# Reshaping an antibody interface against a DUF2267 protein

The starting design was an antibody Fv directed at a DUF2267 domain-containing protein from Corynebacterium. All structures and outcomes here came from computational prediction, and real binding may differ.

Target sequence, possibly one domain of the protein: MSDLKAILNDPTRDAVVGDLTNLANETVSNQSGVTGMAIKGAVGAATRVDDDALRKGINQLLPNIVEELTPHWDKYQSGGDKDSFGAYLAANEDEVTDSVLKIGDSFADRAPAAVGKVYSSLRGKVGKIVAPVLPEFGDIVERHAKS

Starting design: VH: QVQLQESGPGLVAPSQSLSITCTVSGFSLSYEIINWVRQPPGKGLEWLGMIIWKDRTYYNSALKSRLSISKDNSKSQVFLKMNSLHTDDTARYYCAREDDGVLEYWGQGTTVTVSS VL: DIVLTQSPASLSASVGETVTITCRASGNSGISMAWYQQKQGKSPQLLVYYTKYLADGVPSRFSGSGSGTQYSLKINSLQPDDFGSYYCQHGVIDYTFGGGTKLEIK

Modelled complex:
Amino acid sequence: MSDLKAILNDPTRDAVVGDLTNLANETVSNQSGVTGMAIKGAVGAATRVDDDALRKGINQLLPNIVEELTPHWDKYQSGGDKDSFGAYLAANEDEVTDSVLKIGDSFADRAPAAVGKVYSSLRGKVGKIVAPVLPEFGDIVERHAKS
Amino acid sequence: QVQLQESGPGLVAPSQSLSITCTVSGFSLSYEIINWVRQPPGKGLEWLGMIIWKDRTYYNSALKSRLSISKDNSKSQVFLKMNSLHTDDTARYYCAREDDGVLEYWGQGTTVTVSS
Amino acid sequence: DIVLTQSPASLSASVGETVTITCRASGNSGISMAWYQQKQGKSPQLLVYYTKYLADGVPSRFSGSGSGTQYSLKINSLQPDDFGSYYCQHGVIDYTFGGGTKLEIK
Repeated sequence: MSDLKAILNDPTRDAVVGDLTNLANETVSNQSGVTGMAIKGAVGAATRVDDDALRKGINQLLPNIVEELTPHWDKYQSGGDKDSFGAYLAANEDEVTDSVLKIGDSFADRAPAAVGKVYSSLRGKVGKIVAPVLPEFGDIVERHAKS
Repeated sequence: QVQLQESGPGLVAPSQSLSITCTVSGFSLSYEIINWVRQPPGKGLEWLGMIIWKDRTYYNSALKSRLSISKDNSKSQVFLKMNSLHTDDTARYYCAREDDGVLEYWGQGTTVTVSS
Repeated sequence: DIVLTQSPASLSASVGETVTITCRASGNSGISMAWYQQKQGKSPQLLVYYTKYLADGVPSRFSGSGSGTQYSLKINSLQPDDFGSYYCQHGVIDYTFGGGTKLEIK
């Protein structure tokens, strides 16, 4: 069984963070309505302070992401029948949403007040935001975990 | 259906404390953001403060020393306390649920008169 | 702290006229502006969010615009139901309202 912690080491870490940053930018650009405007506003505010803010944030969170994904990764590897890790995550989206919420809660505890406030308004919507991106997210992780 | 309803003391003497309760229904308070806003008679809206996730609170800086916001999730209630009342604190007091940075759902408000 | 200066403080207009209400921020926050309508004896209602988007059920004769420190609410072809008070608002954890504009029938 592959250890997901291997992606935390360079040069793999840089490549994973790059791919996840691209996915995050794509996810943000696809948001619409009042929720989408709030997300785009928060990202824009962070980027005005530091144009590399999204990549740095993902790199900072990657250890938490690995920690929360490891139980899912281990089940996926031991179960044997899924097309990909992305397909596995999509088939188990309720449990994966719980893992995403743990990551988000941990981030918001350390975040500036305005970011924590935006997270509070989004927390109930995380499942709907995340579900469409789970296939690509899991495929990114698996591709790098096997390299 | 999201609903908010304020209840307060009506008449309060100067130098005393004000306590107002916002009772909510149609949603869980756990992760929702509740704001307090007041409106003196014939005047405009004044934001007082908010309570967000993990009971974090933020207040109007001019009033911060006199304000306290708290909640009880099991009772579906949010509380506003204001100390050291002045007659200028006479107003209609509203609670409002914030969605995505805007105050989308408002209570009817409750009038508080500060008078000797 | 950002101060919002609304003008005019009051305005008289006839049904069918077009009016513009302005809101000036004391500094460029980069934060979107919201607008609220309050009819006499009623709670405020959201009208415009993120500077230019209409809340659900708001007629298209309302429009919001602005950037930086200057923001406007325009009401084309006033209807009897449009008379009342209008407030701009901005902030994230430190909300502030403009002083309000009372729109009265002439």

Binder residues are marked VH or VL, and unmarked residues belong to the target. Numbering is sequential along each chain rather than following an antibody scheme.

The Fv sat on a mostly helical surface. VH CDR-H2 covered the stretch from D105 to S120, while VH E98 and VL CDR-L3 converged on K117. VH Y31 reached R123, and VH D100 lay between V34 and K125. VL Y49, VL Y50 and VL Y53 rested on a second patch formed by V34 and M37.

Each step was compared with the current lead, the best design up to that point.

## 1. VH E98Y and VL Y50R

Together, VH E98Y and VL Y50R were predicted to be strongly deleterious. VH E98, in CDR-H3, had formed a salt bridge with K117, and VL Y50, in CDR-L2, had packed against M37. The variant could not be placed reliably, so its contacts were unknown. Losing a charge partner for lysine or putting a charge beside methionine could each have been costly. The starting design remained the lead.

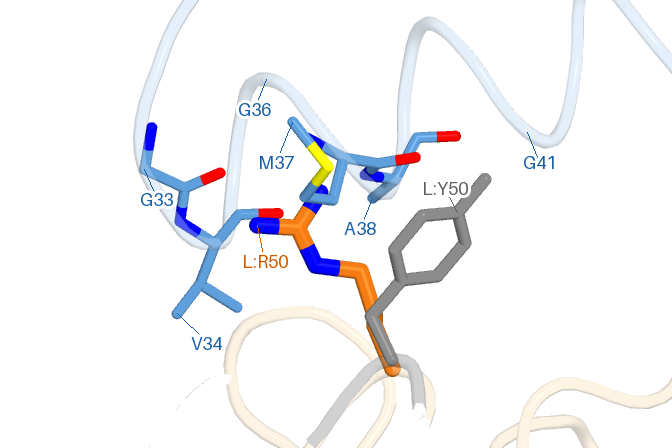
VL Y50R near V34, M37 and A38, with the variant overlaid on the earlier pose (old side chain gray, new one orange, target residues blue). Dashes in these pictures mark polar contacts in a single prediction; the text goes by what most predictions agree on, which may be fewer bonds.

## 2. VH Y58N and VL Y95R

Predicted affinity fell with VH Y58N and VL Y95R, and both were dropped. VH Y58 in CDR-H2 had touched A113, and VL Y95 in CDR-L3 had hydrogen-bonded to K117. The new binding geometry was uncertain. Arginine might have repelled K117, but asparagine also offered A113 less surface, and the effects could not be separated.

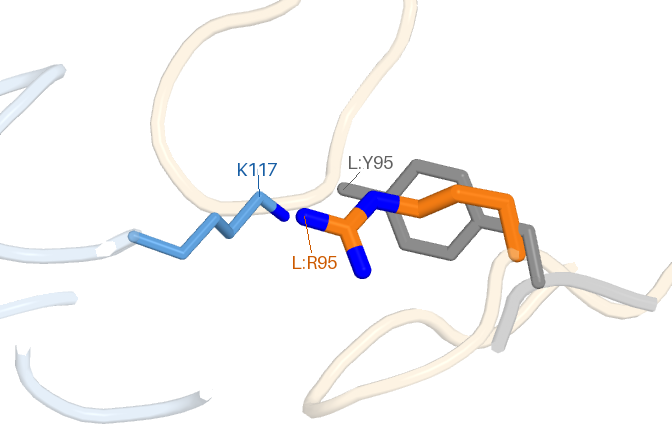
VL Y95R beside K117, with the variant overlaid on the earlier pose.

## 3. VH M50D and VL Y49V

The combination of VH M50D and VL Y49V came out behind in the prediction and was set aside. VH M50 in CDR-H2 had lain against K117, and the framework residue VL Y49 against V34. No dependable pose emerged. Both replacements shortened a packing side chain, which may have outweighed any attraction between aspartate and lysine.

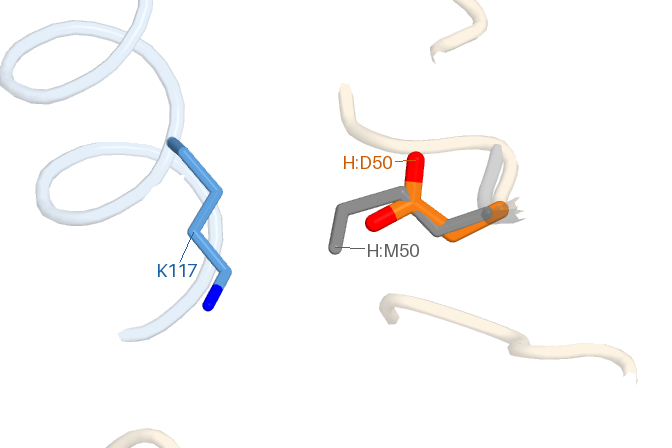
VH M50D beside K117, with the variant overlaid on the earlier pose.

## 4. VH D100N and VL Y50K

VH D100N with VL Y50K was predicted to impair binding severely, so the lead stayed unchanged. VH D100, in CDR-H3, had touched V34 and formed a salt bridge with K125. Asparagine removed that charge while adding no bulk, and lysine replaced the ring resting on M37. Either could have mattered, and the modelled complex was too uncertain to say more.

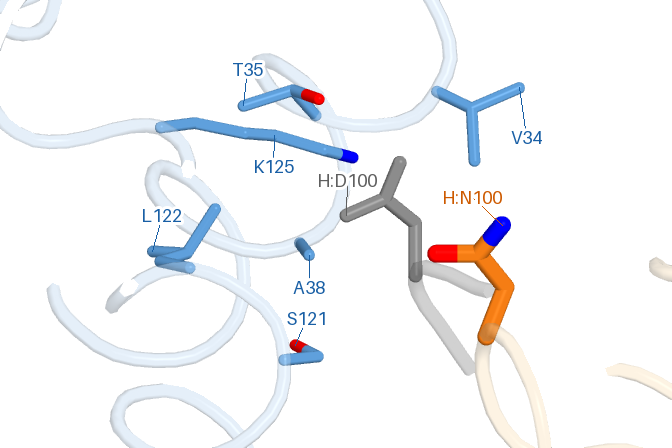
VH D100N among V34, T35, A38, S121, L122 and K125.

## 5. VH I52D and VL Y50G

Pairing VH I52D with VL Y50G was predicted to be harmful, and neither was kept. VH I52 in CDR-H2 had packed against K117, while glycine stripped away the VL side chain that met M37. The variant's placement was unresolved. Lost nonpolar contact was a plausible cause, though neither replacement could be singled out.

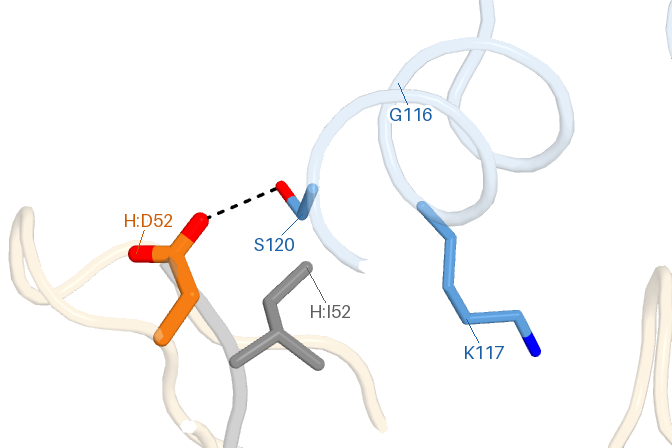
VH I52D near G116, K117 and S120.

## 6. VH D100F

Predicted affinity rose sharply with VH D100F, which gave a new lead. The aspartate had contacted only V34 and K125. Phenylalanine gave up the salt bridge but nestled among V34, T35, A38, V118, S121, L122 and K125, with a backbone hydrogen bond to S121. The ring seemed to fill a largely nonpolar pocket between helices.

VH V102 and VH E104 also gained contact with V34. The gain came despite VH R97 moving near the like-charged K125, VH Y58 leaving A113, and VH R56 losing its hydrogen bonds to the backbone of A108 and D109.

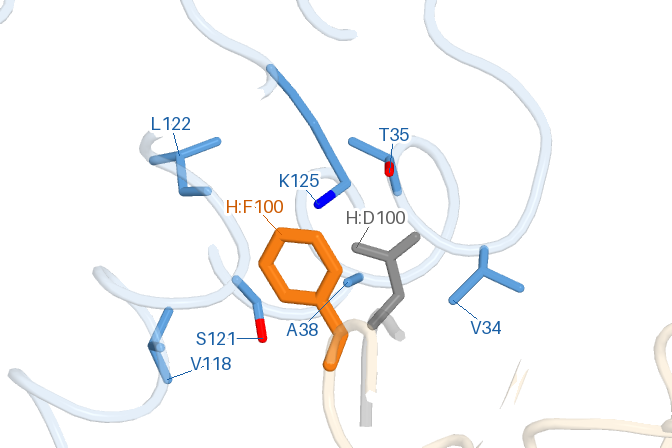
VH D100F among V34, T35, A38, V118, S121, L122 and K125.

## 7. VH F100A

VH F100A was predicted to be deleterious, and the phenylalanine stayed. Where the ring had reached across the pocket, alanine only grazed V34, A38 and S121, and VH E104 lost contact with V34. This suggested that the pocket rewarded bulk, and that removing the original charge was not the whole benefit.

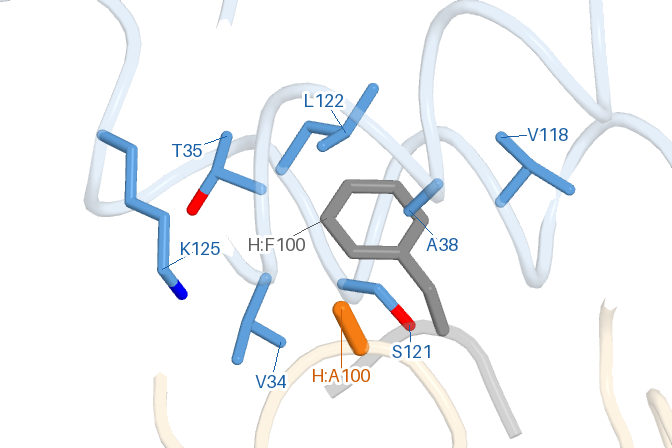
VH F100A among V34, T35, A38, V118, S121, L122 and K125.

## 8. VH W53R

VH W53R lowered predicted affinity and was discarded. This CDR-H2 tryptophan had spread over D105, A108, Y119 and S120, with a backbone hydrogen bond to S120. Arginine exchanged these for a salt bridge with D109, and VH Y31 lost its own backbone bond to S120. An ion pair was apparently a poor substitute for a broad aromatic face.

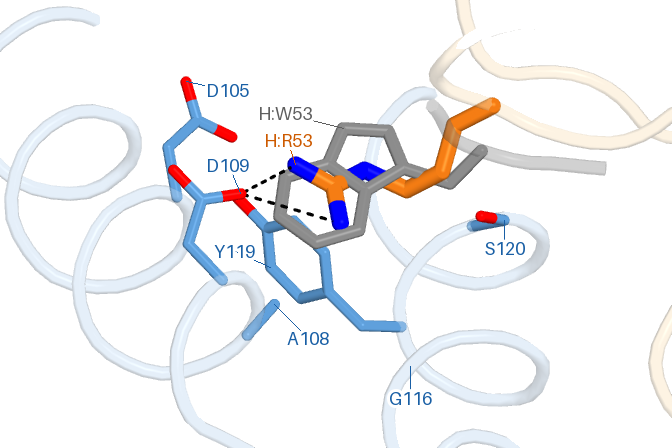
VH W53R near D105, A108, D109, Y119 and S120.

## 9. VH Y31N and VL I93L

VH Y31N and VL I93L were jointly predicted to be beneficial, and both entered the lead. In CDR-H1, the tyrosine had packed against R123 and made a backbone hydrogen bond to S120. Asparagine instead hydrogen-bonded to R123 and lay against G124. In CDR-L3, leucine kept isoleucine's contact with K117 and also reached A113. VH I52 gained contact with S120 as well. A better polar fit or better packing could have been responsible, so the credit belonged to the pair.

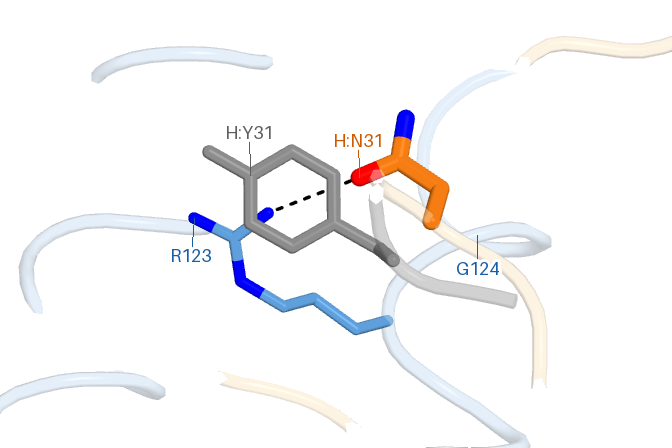
VH Y31N beside R123 and G124, with the earlier binder overlaid on the variant's pose.

## 10. VH W53R

Applied to the current lead, VH W53R was again predicted to be harmful and was not adopted. The tryptophan's footprint had by now extended to R123. Arginine formed salt bridges with D105 and D109 and touched Y119, but sat near the positive R123, while VH I52 lost contact with S120. Even with both acids engaged, charge did not seem to compensate for the missing ring.

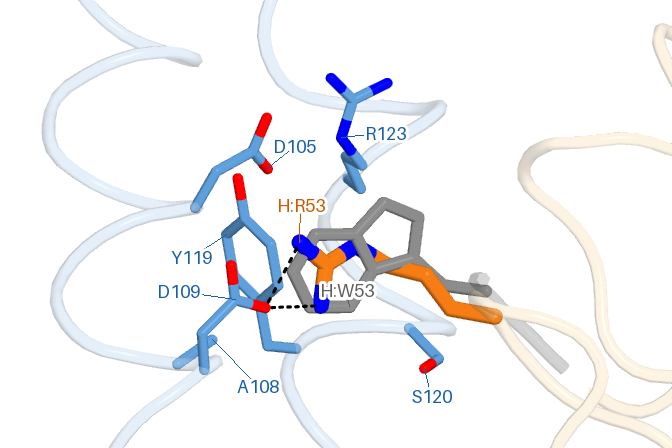
VH W53R near D105, A108, D109, Y119, S120 and R123.

## 11. VH I52T

VH I52T came out behind the current lead in the prediction, so isoleucine was retained. It had packed against K117 and S120, which the smaller, more polar threonine hardly reached. Neighboring VH W53 also lost its backbone hydrogen bond to S120. Branching alone was probably insufficient without isoleucine's nonpolar bulk.

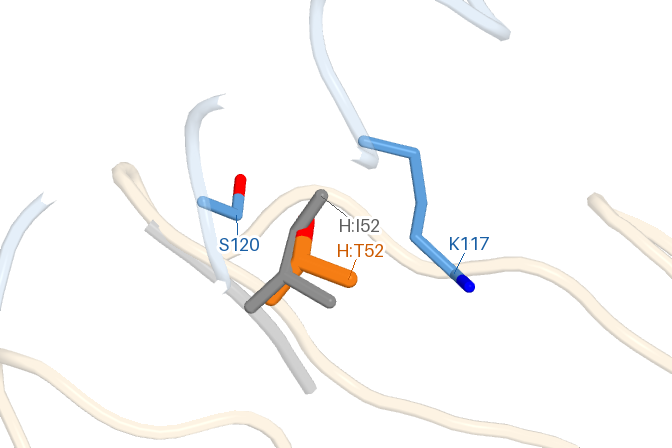
VH I52T beside K117 and S120.

## 12. VH E32K and VH F100D

Predicted affinity fell steeply with VH E32K and VH F100D, and both were rejected. VH E32 in CDR-H1 had formed a salt bridge with K125, and VH F100 had filled the adjacent pocket. No trustworthy arrangement was found for the variant. Restoring aspartate undid the replacement from step 6, and lysine might have repelled K125, although its share of the loss was unknown.

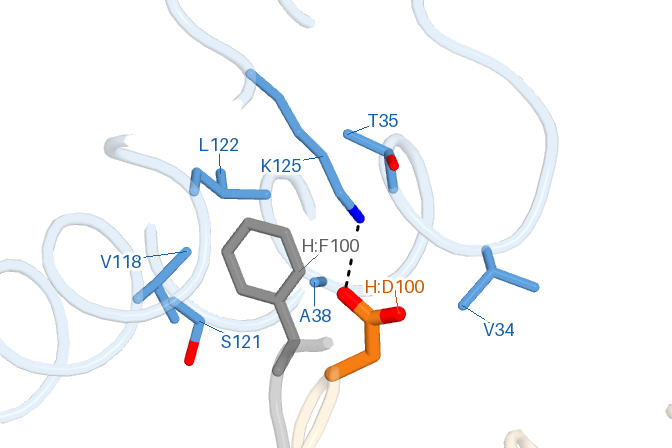
VH F100D among V34, T35, A38, V118, S121, L122 and K125.

## 13. VL Y49F

VL Y49F was predicted to be neutral, and the lead kept its tyrosine. Both rings packed against G33, in a target loop, and against V34 and M37. The hydroxyl therefore appeared to contribute little in this design.

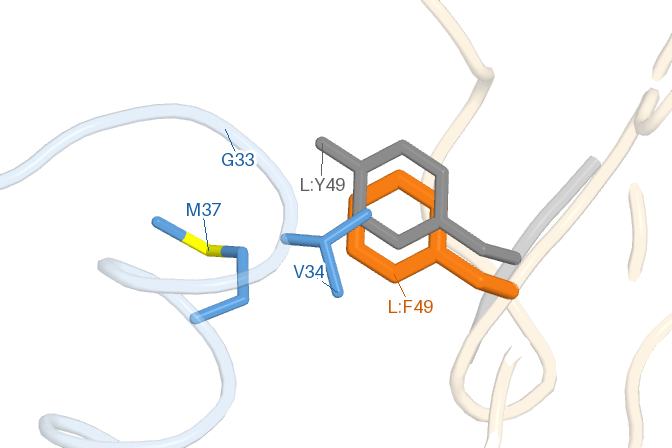
VL Y49F beside G33, V34 and M37.

## 14. VL L93W

VL L93W was predicted to improve binding and was carried into the lead. Tryptophan touched A113 and K117, just as leucine had. Elsewhere, VH N31 gained a backbone-to-backbone hydrogen bond with G124, while VH I52 left S120, VH W53 lost its backbone bond to S120, and VL V92 left A114. The larger ring may have covered the lysine's hydrocarbon stem better, but these mixed changes did not clearly explain the gain.

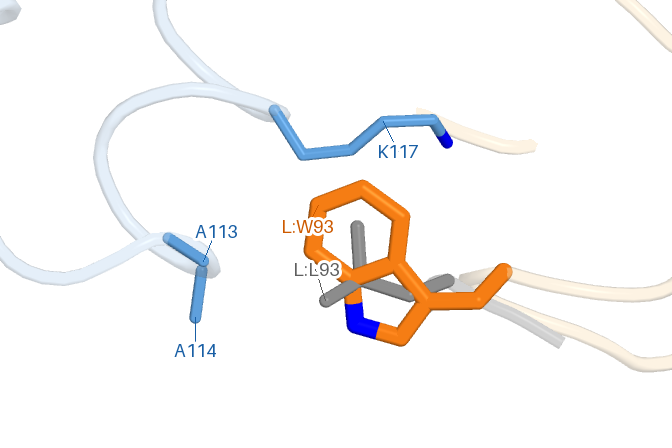
VL L93W near A113, A114 and K117.

## 15. VH I52E

VH I52E was predicted to be very harmful and was left out. Glutamate lost isoleucine's packing against K117 and hydrogen-bonded to S120 without forming a salt bridge to the lysine. VH W53 gained a hydrogen bond to S120 but left A108, and VH F100 lost contact with V118. As with threonine, and consistent with the paired aspartate replacement, this position seemed to need nonpolar packing despite the nearby positive charge.

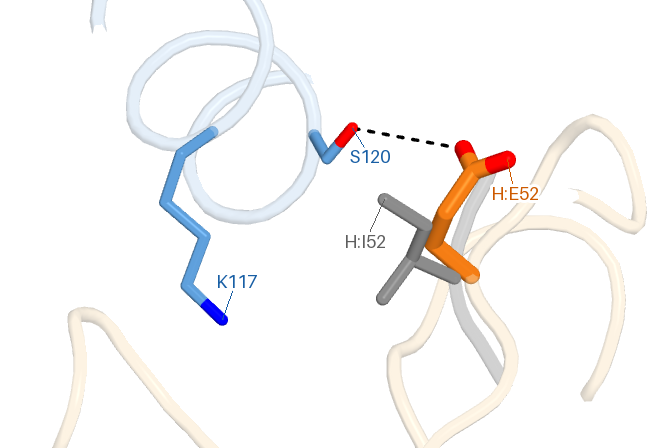
VH I52E beside K117 and S120.

## 16. VH N31D

Predicted affinity was essentially unchanged by VH N31D, so asparagine stayed. Aspartate turned the hydrogen bond with R123 into a salt bridge and preserved both the packing and the backbone bond with G124. The added attraction may have been offset by the cost of shedding water from a charged group.

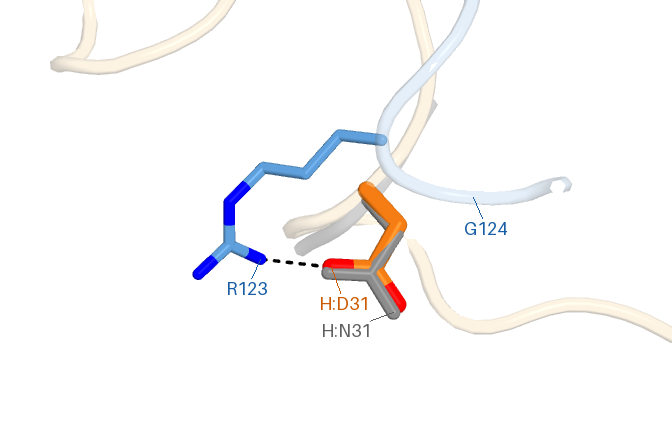
VH N31D beside R123 and G124.

## The final design

The best design overall came from step 14 and differed from the start by VH Y31N, VH D100F and VL I93W. It came out far ahead of the starting design in the prediction, with a confidently modelled interface.

Final design: VH: QVQLQESGPGLVAPSQSLSITCTVSGFSLSNEIINWVRQPPGKGLEWLGMIIWKDRTYYNSALKSRLSISKDNSKSQVFLKMNSLHTDDTARYYCAREDFGVLEYWGQGTTVTVSS VL: DIVLTQSPASLSASVGETVTITCRASGNSGISMAWYQQKQGKSPQLLVYYTKYLADGVPSRFSGSGSGTQYSLKINSLQPDDFGSYYCQHGVWDYTFGGGTKLEIK

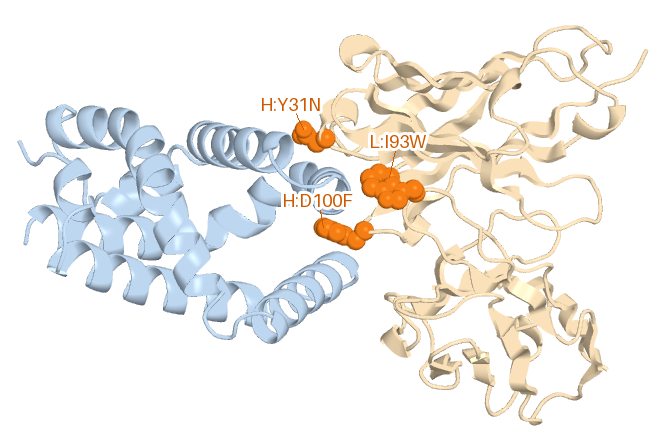
The whole final complex, with the target pale blue, the binder pale orange and the side chains that differ from the start as orange spheres.

## What the predictions favored on this target

The clearest preference was for a large nonpolar side chain, here phenylalanine, at VH 100, in the pocket lined by V34, A38, V118 and L122. Tryptophan was favored at VH 53 across the surface from D105 to R123, and at VL 93 over A113 and K117.

K117 was best served by nonpolar packing from VH I52, VH M50 and VL W93, with VH E98 and VL Y95 as polar partners. VH E32 and VH D99 paired with K125, and VH K54 with D109. Asparagine and aspartate served equally at VH 31, as did tyrosine and phenylalanine at VL 49. Aromatic cover of M37 also appeared worth keeping, although VL Y50 was only ever replaced alongside another residue.

The predictions argued against leaving the pocket unfilled, putting polar or acidic residues at VH 52, and trading the ring at VH 53 for arginine. On this surface, a nearby opposite charge was a poor reason to give up close packing.